Mutating an antibody Fv against a Roadblock/LC7 domain-containing protein

The surface of interest on this Roadblock/LC7 domain-containing protein is mostly helical, with a short polar loop and a few strand residues alongside. It mixes leucines and an alanine with serines and charged groups of both signs. The binder is an antibody Fv, made of heavy chain (HC) and light chain (LC) variable domains.

Target sequence: MPKPIDLDALIEDIDVECGFIFDSDGVLEESMYLDLSENFAAMSSMITTMCREIAEDFELGEIDNIILNAQSGLFVVKKVEEDRYLGVVTYDSSKLALIHRRLQSLFQETEA

Starting Fv: VH: QITLKESGPTLVKPTQTLTLTCTFSGFSLNFLVTEDSWIRQPPGKALEWLASIFYNDTKAYNPSLKSRLTVTKDTSKNQVVLTMTNMDPVDTATYYCARLDLYGNYYWGQGTLVTVSS VL: DIQMTQSPSSLSTSVGDRVTITCRASQDVIIFVAWYQQKPGKAPKLLIYDASKLQSGVASRFSGSGSGTDFTFTISSLQPEDVATYFCQQDKSKSLTFGQGTKLEIK

Predicted starting complex, target first:
Amino acid sequence: MPKPIDLDALIEDIDVECGFIFDSDGVLEESMYLDLSENFAAMSSMITTMCREIAEDFELGEIDNIILNAQSGLFVVKKVEEDRYLGVVTYDSSKLALIHRRLQSLFQETEA
Amino acid sequence: QITLKESGPTLVKPTQTLTLTCTFSGFSLNFLVTEDSWIRQPPGKALEWLASIFYNDTKAYNPSLKSRLTVTKDTSKNQVVLTMTNMDPVDTATYYCARLDLYGNYYWGQGTLVTVSS
Amino acid sequence: DIQMTQSPSSLSTSVGDRVTITCRASQDVIIFVAWYQQKPGKAPKLLIYDASKLQSGVASRFSGSGSGTDFTFTISSLQPEDVATYFCQQDKSKSLTFGQGTKLEIK
């Protein structure tokens, strides 16, 4: 059963500047605080597909997330469901470990 | 197994400069992205954060102590170094280093007691 | 800086009792509060992060809740090994701050 995502609350809870939800075909589901979000959904789906193919070739298993660590910020893609991805952007790349931890905890319902 | 160990002098005189080293043992790919912190605890008192250094060499300092603190990292030695100038008896405390890694694992050293007295 | 005010400063209760400790932030910290246990002569041990998430390997009798400025840490059924000092901590900002601690004893 797919979980509803409150994107506004999620962006606040992981302390990022913007976010959007898209599928593997690049179709935007929702965005918050992001202009040109349909373009970013399309580009992000192409990156996600290429990374999945690389992961299959190296036998790494299913993609959990993709992290683009740049000089002035981070772009993170998190797989949240089958064929459903969350993209987030922050302009403070030092927050990478915290953002990664927060994404893991928000999308893992049973950790023991 | 990952361990952190604080090392440095256990006794310093007032006005001297304290240098503490945190050495990380063990291997983990999770350590490509880290936040490393120095925290102290005076006997019987609360923890006080001193400084942090991030994987990208960003640094943060406790504002009340900033003029006295320098934190650096030596990745070739797997070490983080804290320097604290102009030590005073009120700085007597156990000094800890701690690391947050990419996957949310949080490690603390055992701590080292630094006594500041004449 | 964001101040963390913890209450009570000490607590004495019986094995099996429910223990509640609170922490108030001077500014909105959203959910970015952690709770630590510290026994004498030992380093702090992380129990709860992001207000309510249980750290791996920590017993399920420990829990946390809250958001914004008001946070609660709970031990559902106190065990003898839980005698320790407990601290809250915010990491909303890079300038980390800790509560003053709550000393928990068995009466």
């Amino acid at each position: 059963m797919p979980k509803p995502i409150d994107l506004d609350a999620l962006i606040e809870d992981i302390d990022v500047e913007c976010g959007f939800i898209f599928d593997s075909d690049g179709v935007l589901e929702e965005s918050m605080y992001l202009d040109l979000s349909e373009n970013f959904a399309a580009m992000s789906s192409m990156i996600t597909t290429m990374c999945r193919e690389i992961a299959e070739d190296f036998e790494l298993g299913e993609i959990d997330n993709i992290i683009l660590n740049a000089q002035s910020g981070l772009f993170v893609v998190k797989k949240v469901e089958e064929d459903r991805y969350l993209g987030v952007v922050t302009y403070d790349s030092s927050k990478l470990a915290l953002i990664h931890r927060r994404l893991q905890s928000l999308f893992q319902e049973t950790e023991a | 197994q990952i361990t952190l160990k604080e090392s440095g002098p256990t006794l310093v005189k007032p006005t001297q400069t304290l240098t503490l080293t945190c050495t990380f043992s063990g291997f983990s790919l999770n350590f490509l992205v880290t936040e490393d912190s120095w925290i102290r605890q005076p006997p019987g008192k609360a923890l006080e954060w001193l400084a942090s250094i991030f994987y990208n060499d960003t640094k943060a300092y406790n504002p009340s102590l900033k003029s006295r603190l320098t934190v650096t990292k030596d990745t070739s030695k797997n070490q983080v170094v804290l320097t604290m100038t102009n030590m005073d008896p009120v700085d007597t405390a156990t000094y800890y280093c701690a690391r947050l890694d990419l996957y949310g694992n949080y490690y603390w050293g055992q701590g080292t007691l630094v006594t500041v007295s004449s | 800086d964001i101040q963390m005010t913890q209450s009570p400063s000490s607590l004495s209760t019986s094995v099996g009792d429910r223990v509640t400790i609170t922490c108030r932030a001077s500014q909105d910290v959203i959910i970015f509060v952690a709770w630590y246990q510290q026994k004498p002569g030992k380093a702090p041990k992380l129990l709860i992060y992001d207000a309510s998430k249980l750290q791996s390997g920590v017993a399920s009798r420990f829990s946390g809740s809250g958001s914004g400025t008001d946070f609660t840490f709970t031990i559902s059924s106190l065990q003898p090994e839980d005698v320790a000092t407990y601290f809250c901590q915010q990491d909303k900002s890079k300038s980390l701050t800790f509560g003053q601690g709550t000393k928990l004893e068995i009466k």

Numbering runs sequentially along each chain, not by an antibody scheme, and binder residues carry the prefix HC or LC. Every structure and every effect on binding described here comes from computation, not experiment. Each round mutates the baseline, the best design so far. The first baseline is the starting Fv, which the model cannot place on the target with confidence.

1. From what the model says, HC F54->N likely diminishes binding. The mutation trades an aromatic ring in CDR-H2 for a small polar amide. Neither version has a reliable placement, so contacts cannot explain the loss, and the starting Fv remains the baseline.

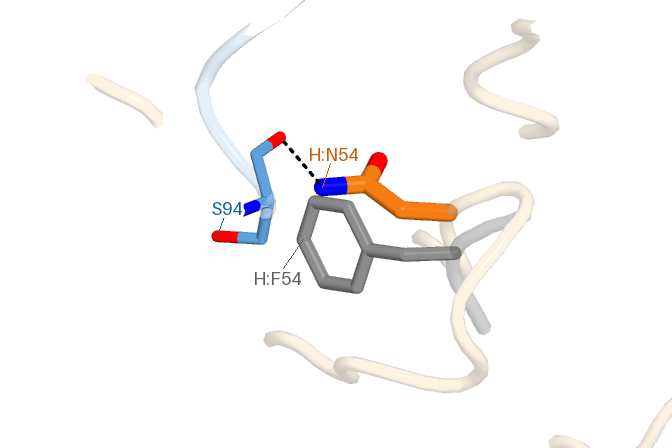
HC F54->N with target S94, showing the old side chain in gray, the new one in orange and the target in blue. These views use one predicted model apiece and draw its polar contacts as dashes; the text goes by what most predictions agree on, which may be fewer bonds.

2. If HC Y103->H/LC D50->F is engineered into this binder, the target is predicted to find it a looser partner. CDR-H3 gets a smaller ring, and CDR-L2 exchanges a negative charge for a hydrophobic ring. The binding mode is uncertain before and after, and the two effects cannot be separated. Neither mutation is kept.

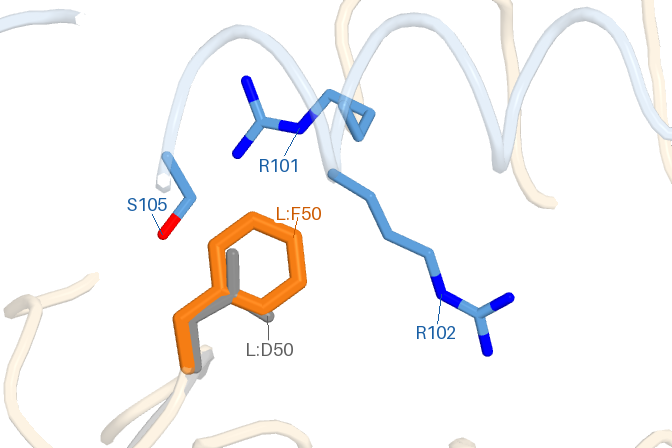
LC D50->F with target R101, R102 and S105, the old binder overlaid on the new pose.

3. The thing to know about HC L29->K/HC Y55->W is that it greatly strengthens the predicted interaction. The Fv now takes up a definite position. In CDR-H2, HC W55 lies against target N69, L74, S93 and L96 and forms a hydrogen bond to the backbone of target S93. An indole plausibly suits this spot because it offers a broad face to the leucines and an NH to the loop. HC K29, in CDR-H1, makes no consistent contact. This points toward the tryptophan, but neither mutation is tested alone, so the gain belongs to the pair. Both enter the baseline.

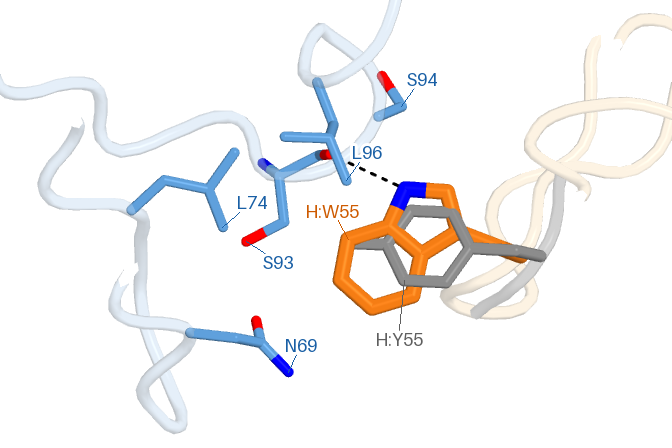
HC Y55->W with target N69, L74, S93, S94 and L96.

4. Here HC L100->D/LC I30->Y is examined. Modelled binding is sharply diminished by it. In the baseline, HC L100 of CDR-H3 only grazes target A97 and R101, while LC I30 of CDR-L1 rests against target D13 and R102. The mutant can no longer be placed reliably. A carboxylate may be costly in place of the leucine, or tyrosine may be too large for the isoleucine's space. The pair is dropped.

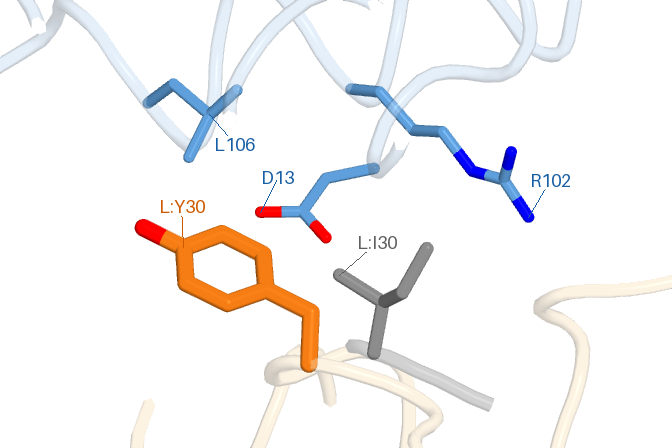
LC I30->Y with target D13, R102 and L106.

5. According to the model, HC L100->G/LC K53->L likely reduces binding by a wide margin. Both original residues make only light contact: HC L100 with target A97 and R101, and LC K53, in CDR-L2, with target Q104 and Q108. Such contacts hardly explain why the mutant has no clear binding mode. Glycine may loosen CDR-H3, though the lost lysine could also matter. The baseline stands.

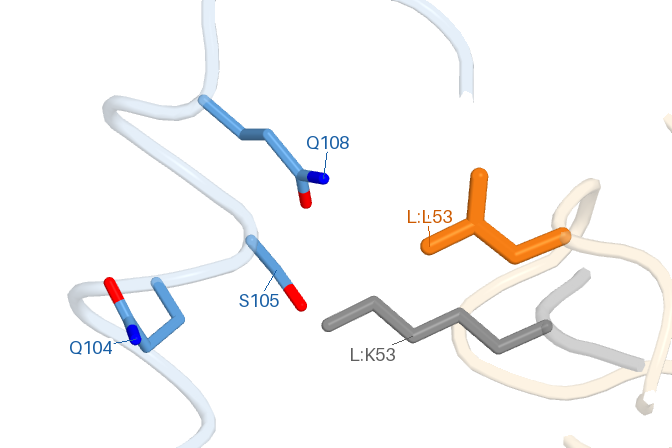
LC K53->L with target Q104, S105 and Q108.

6. With LC I31->L built in, the Fv is expected to be a looser partner for the target. LC I31, in CDR-L1, brushes target R101, R102 and S105, whereas leucine reaches only target R102. The two side chains are isomers, so the loss probably reflects shape: moving the branch point seems to draw the side chain away from part of the helix. Isoleucine stays.

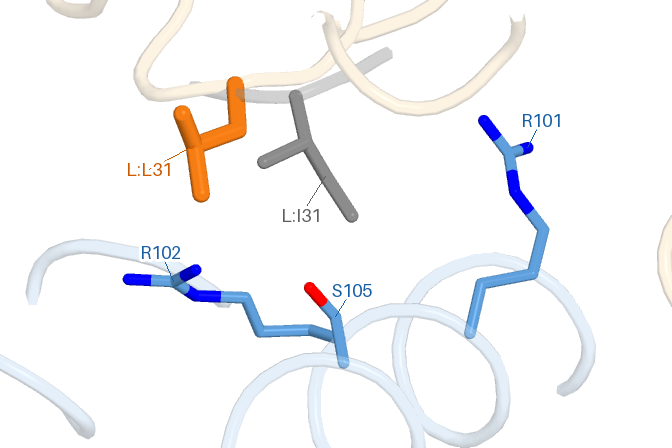
LC I31->L with target R101, R102 and S105.

7. The point about LC D91->W is that it severely weakens the computed interaction. LC D91, in CDR-L3, forms a salt bridge with target R101. Tryptophan removes the charge and adds a large ring, and the complex becomes poorly defined. The lost ion pair is a likely cause, with crowding a possible second, and the aspartate is retained.

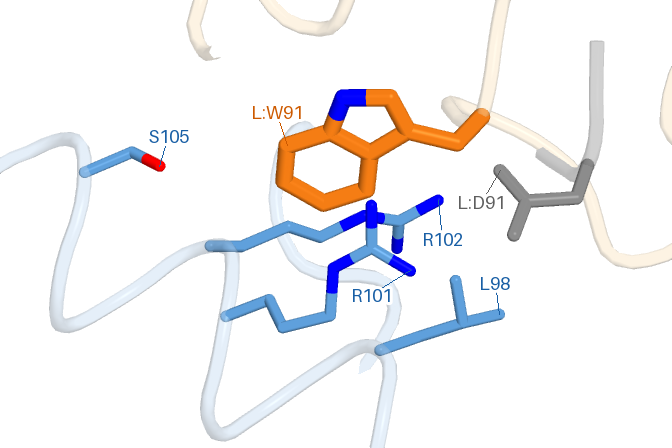
LC D91->W with target L98, R101, R102 and S105.

8. This round examines HC L100->M/HC G104->F. Predicted binding falls steeply. Both positions lie in CDR-H3, where HC L100 lightly touches target A97 and R101, and HC G104 just reaches target R101. After the change, the model finds no dependable placement. A phenyl ring in place of glycine could crowd the arginine or reshape the loop, but the methionine may share responsibility. Neither is carried forward.

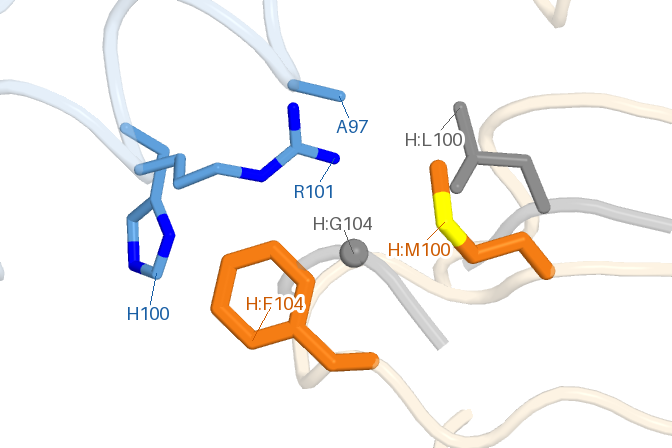
HC L100->M/HC G104->F with target A97, H100 and R101.

9. From what the model says, LC I31->Y/LC D50->F likely diminishes binding a great deal. LC D50 lies against target R101 and forms a salt bridge with it, while LC I31 skims target R101, R102 and S105. With aromatic rings at both positions, the Fv has no settled orientation. As in round 7, an acidic partner of target R101 is removed, which suggests that this arginine favors carboxylates around it, although the added tyrosine clouds that reading. The baseline is unchanged.

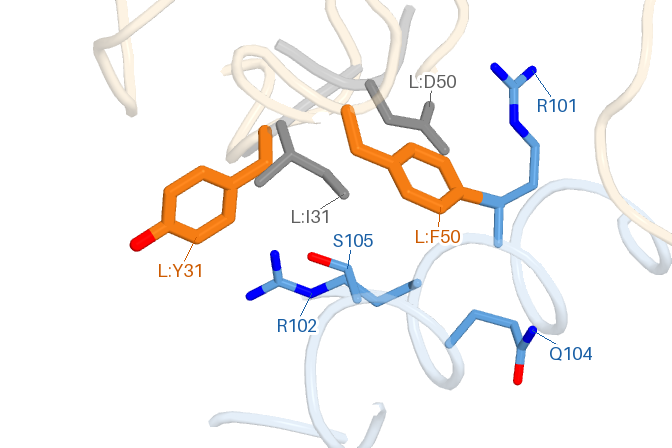
LC I31->Y/LC D50->F with target R101, R102, Q104 and S105.

10. If HC T34->V is introduced, the target is predicted to hold the Fv less tightly. This CDR-H1 position sits against target A97 with either side chain, so the contacts do not explain the result. Valine has nearly the shape of threonine with a methyl in place of the hydroxyl, which hints that the hydroxyl is useful, perhaps within the antibody itself. Threonine is kept.

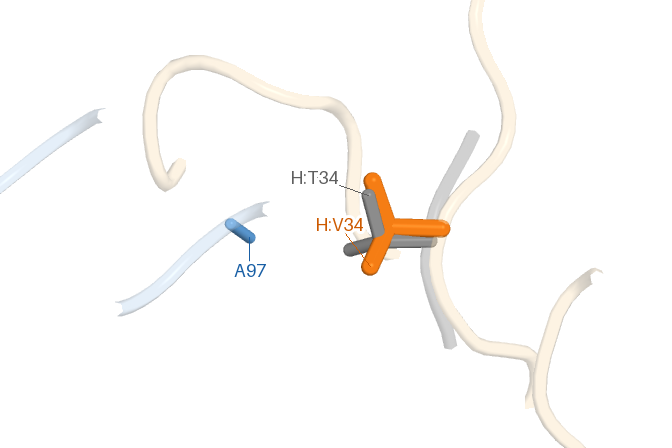
HC T34->V with target A97.

11. What matters about LC F32->L is that it greatly weakens the modelled interaction. The ring of LC F32, in CDR-L1, nestles against target L98, R101 and R102. With leucine there, the position of the Fv becomes uncertain. Hydrophobic character alone appears insufficient, perhaps because a flat ring can cover a leucine and lie along arginines as a smaller, branched group cannot. The mutation is set aside.

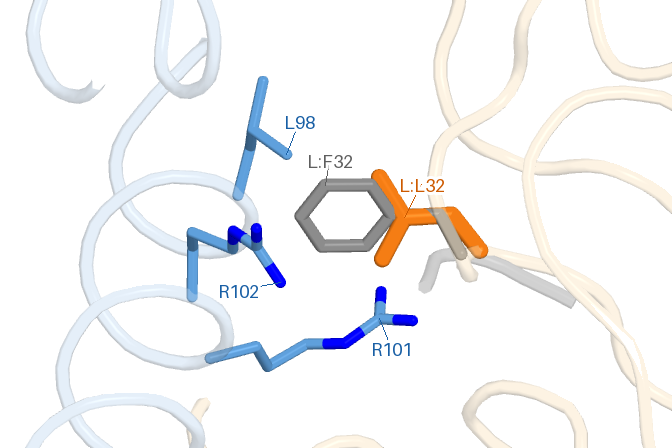
LC F32->L with target L98, R101 and R102.

12. Here LC K92->Y is examined. Computed binding is much diminished by it. LC K92, in CDR-L3, has only glancing contact with target D13 and L98, yet the tyrosine variant cannot be positioned with confidence. The lysine may offer a longer-range attraction to target D13, or the ring may fit poorly, but the contacts alone do not account for so large a loss. Lysine remains.

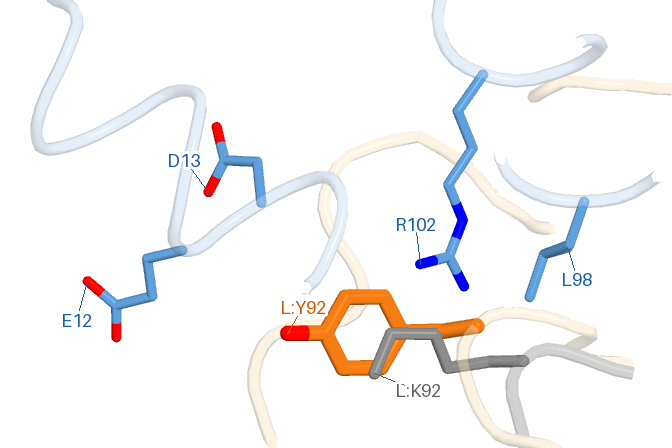
LC K92->Y with target E12, D13, L98 and R102.

13. The model indicates that HC N56->D likely enhances binding. HC N56, in CDR-H2, rests on target S93 and S94. Aspartate preserves that packing and adds hydrogen bonds to target S93 and the backbone of target S94. A carboxylate is about the size of the amide and is a stronger acceptor, which seems to suit this serine loop. It also sits near the negative charge of target D92, a cost the new bonds apparently outweigh. HC D56 joins HC K29 and HC W55 in the baseline.

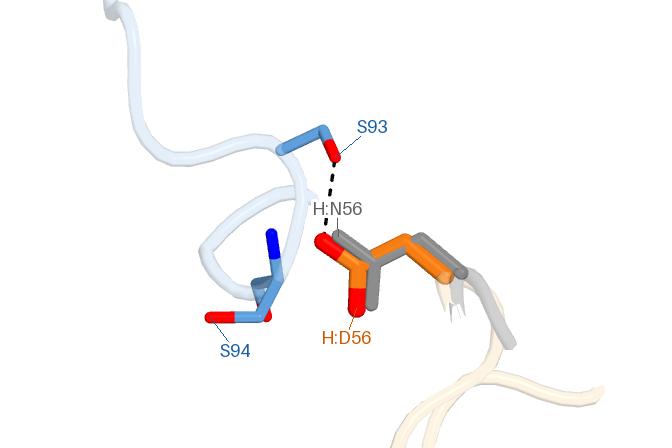
HC N56->D with target S93 and S94.

14. If HC L100->G is engineered into this baseline, the target is expected to find it a far looser partner. The leucine's faint contacts with target A97 and R101 disappear, and the interface rearranges. HC V33 gains packing against target L96 and A97, and HC E35 against target A97. Meanwhile, packing is lost between HC T34 and target A97, HC W55 and target L74, and HC L102 and target L96. The mutation first seen in round 5 is therefore damaging by itself, and the leucine probably helps hold neighboring loops in position. It stays in the baseline.

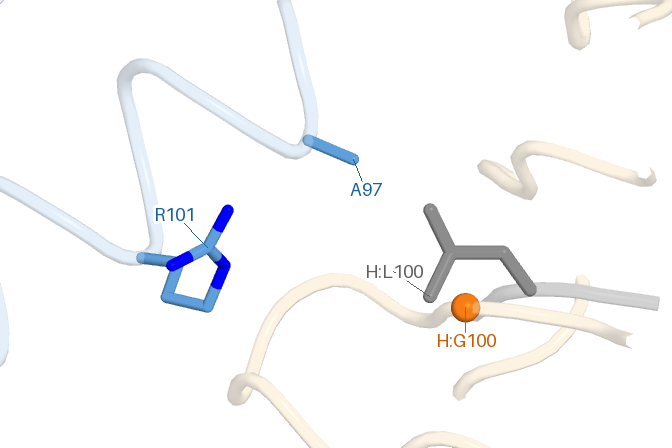
HC L100->G with target A97 and R101.

15. The thing to know about HC F54->S/HC D56->T is that it sharply weakens the predicted interaction. HC F54 presses on target S94, which serine scarcely reaches. Threonine loses the hydrogen bonds of HC D56 and keeps only a light touch on target S93. Between them, HC W55 also loses its packing against target L74. These adjacent CDR-H2 residues seem to work as a unit, though the damage cannot be divided between the mutations. Both are discarded.

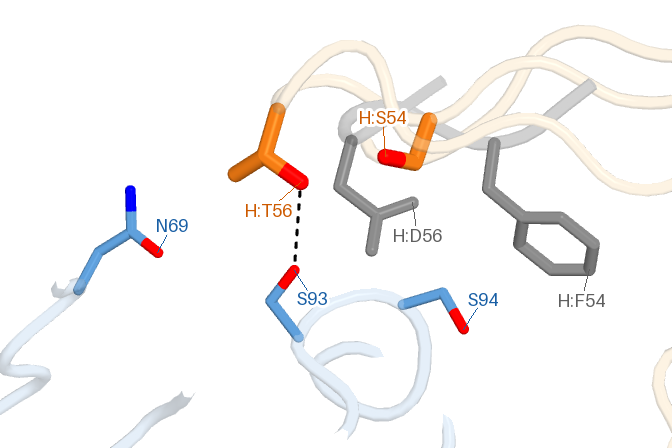
HC F54->S/HC D56->T with target N69, S93 and S94.

16. This round examines HC D56->S/LC F32->L. Modelled binding is greatly reduced. The pair removes the carboxylate that bonds to target S93 and S94 and the ring that covers target L98, R101 and R102, leaving no trustworthy binding mode. LC F32->L is already very harmful alone in round 11, so this result says little about the serine. The baseline holds.

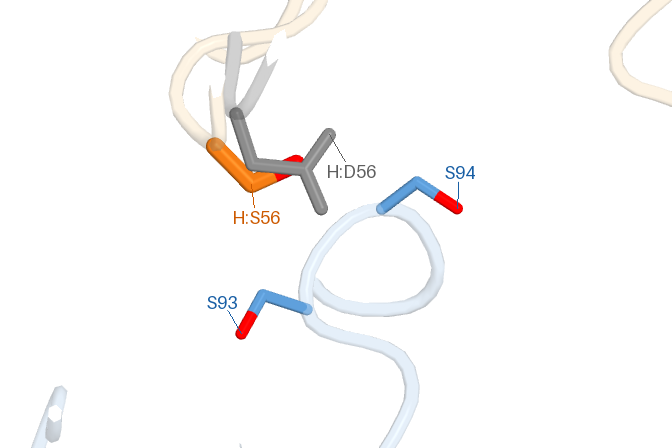
HC D56->S with target S93 and S94.

17. From what the model says, HC T34->V/HC F54->S likely diminishes binding severely. HC V34 still sits against target A97, while HC S54 retains only a trace of the ring's contact with target S94. The drop is larger than for the valine alone in round 10, which suggests that the ring matters, in line with rounds 1 and 15. However, the baseline has changed since round 10, and the serine is never tested alone. Neither mutation is adopted.

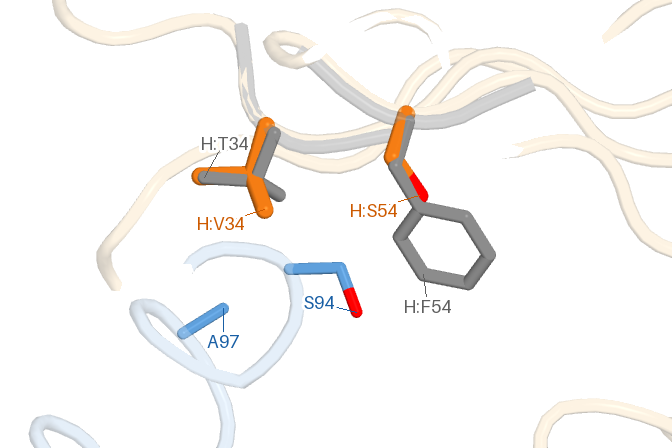
HC T34->V/HC F54->S with target S94 and A97.

The best design overall is that of round 13, carrying HC L29->K/HC Y55->W/HC N56->D. It is predicted to bind far better than the starting Fv, with moderate confidence in the modelled interface.

Final Fv: VH: QITLKESGPTLVKPTQTLTLTCTFSGFSKNFLVTEDSWIRQPPGKALEWLASIFWDDTKAYNPSLKSRLTVTKDTSKNQVVLTMTNMDPVDTATYYCARLDLYGNYYWGQGTLVTVSS VL: DIQMTQSPSSLSTSVGDRVTITCRASQDVIIFVAWYQQKPGKAPKLLIYDASKLQSGVASRFSGSGSGTDFTFTISSLQPEDVATYFCQQDKSKSLTFGQGTKLEIK

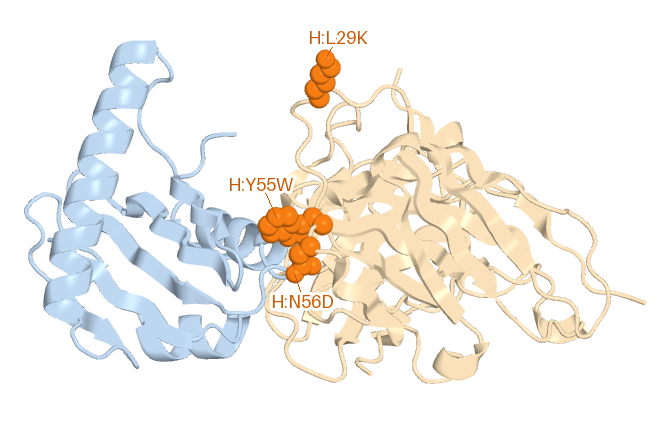
The whole final complex, with the target in pale blue, the binder in pale orange and the side chains that differ from the start as orange spheres.

The predictions favor a binder that grips two neighboring parts of this target. At the serine loop and nearby strands, CDR-H2 does best with an aromatic ring at HC 54 against target S94, a tryptophan at HC 55 reaching target L74 and L96, and an aspartate at HC 56 to accept hydrogen bonds. HC T58 adds packing on target S94, and LC K94 pairs with target D92, though neither binder position is varied.

Along the helix, the predictions favor carboxylates at LC 50 and LC 91 for target R101, and phenylalanine at LC 32 across target L98, R101 and R102. Around them, isoleucines at LC 30 and LC 31 and threonine at HC 34 suit the surface, while HC L102 and HC Y103 cover target H100.

The changes to avoid, by the same predictions, are replacing those carboxylates with rings, shrinking the aromatic side chains, and probably adding bulk near target R101 and R102. Even conservative swaps can cost predicted affinity, and residues with little direct contact, such as HC L100 and LC K92, should not be assumed free to change.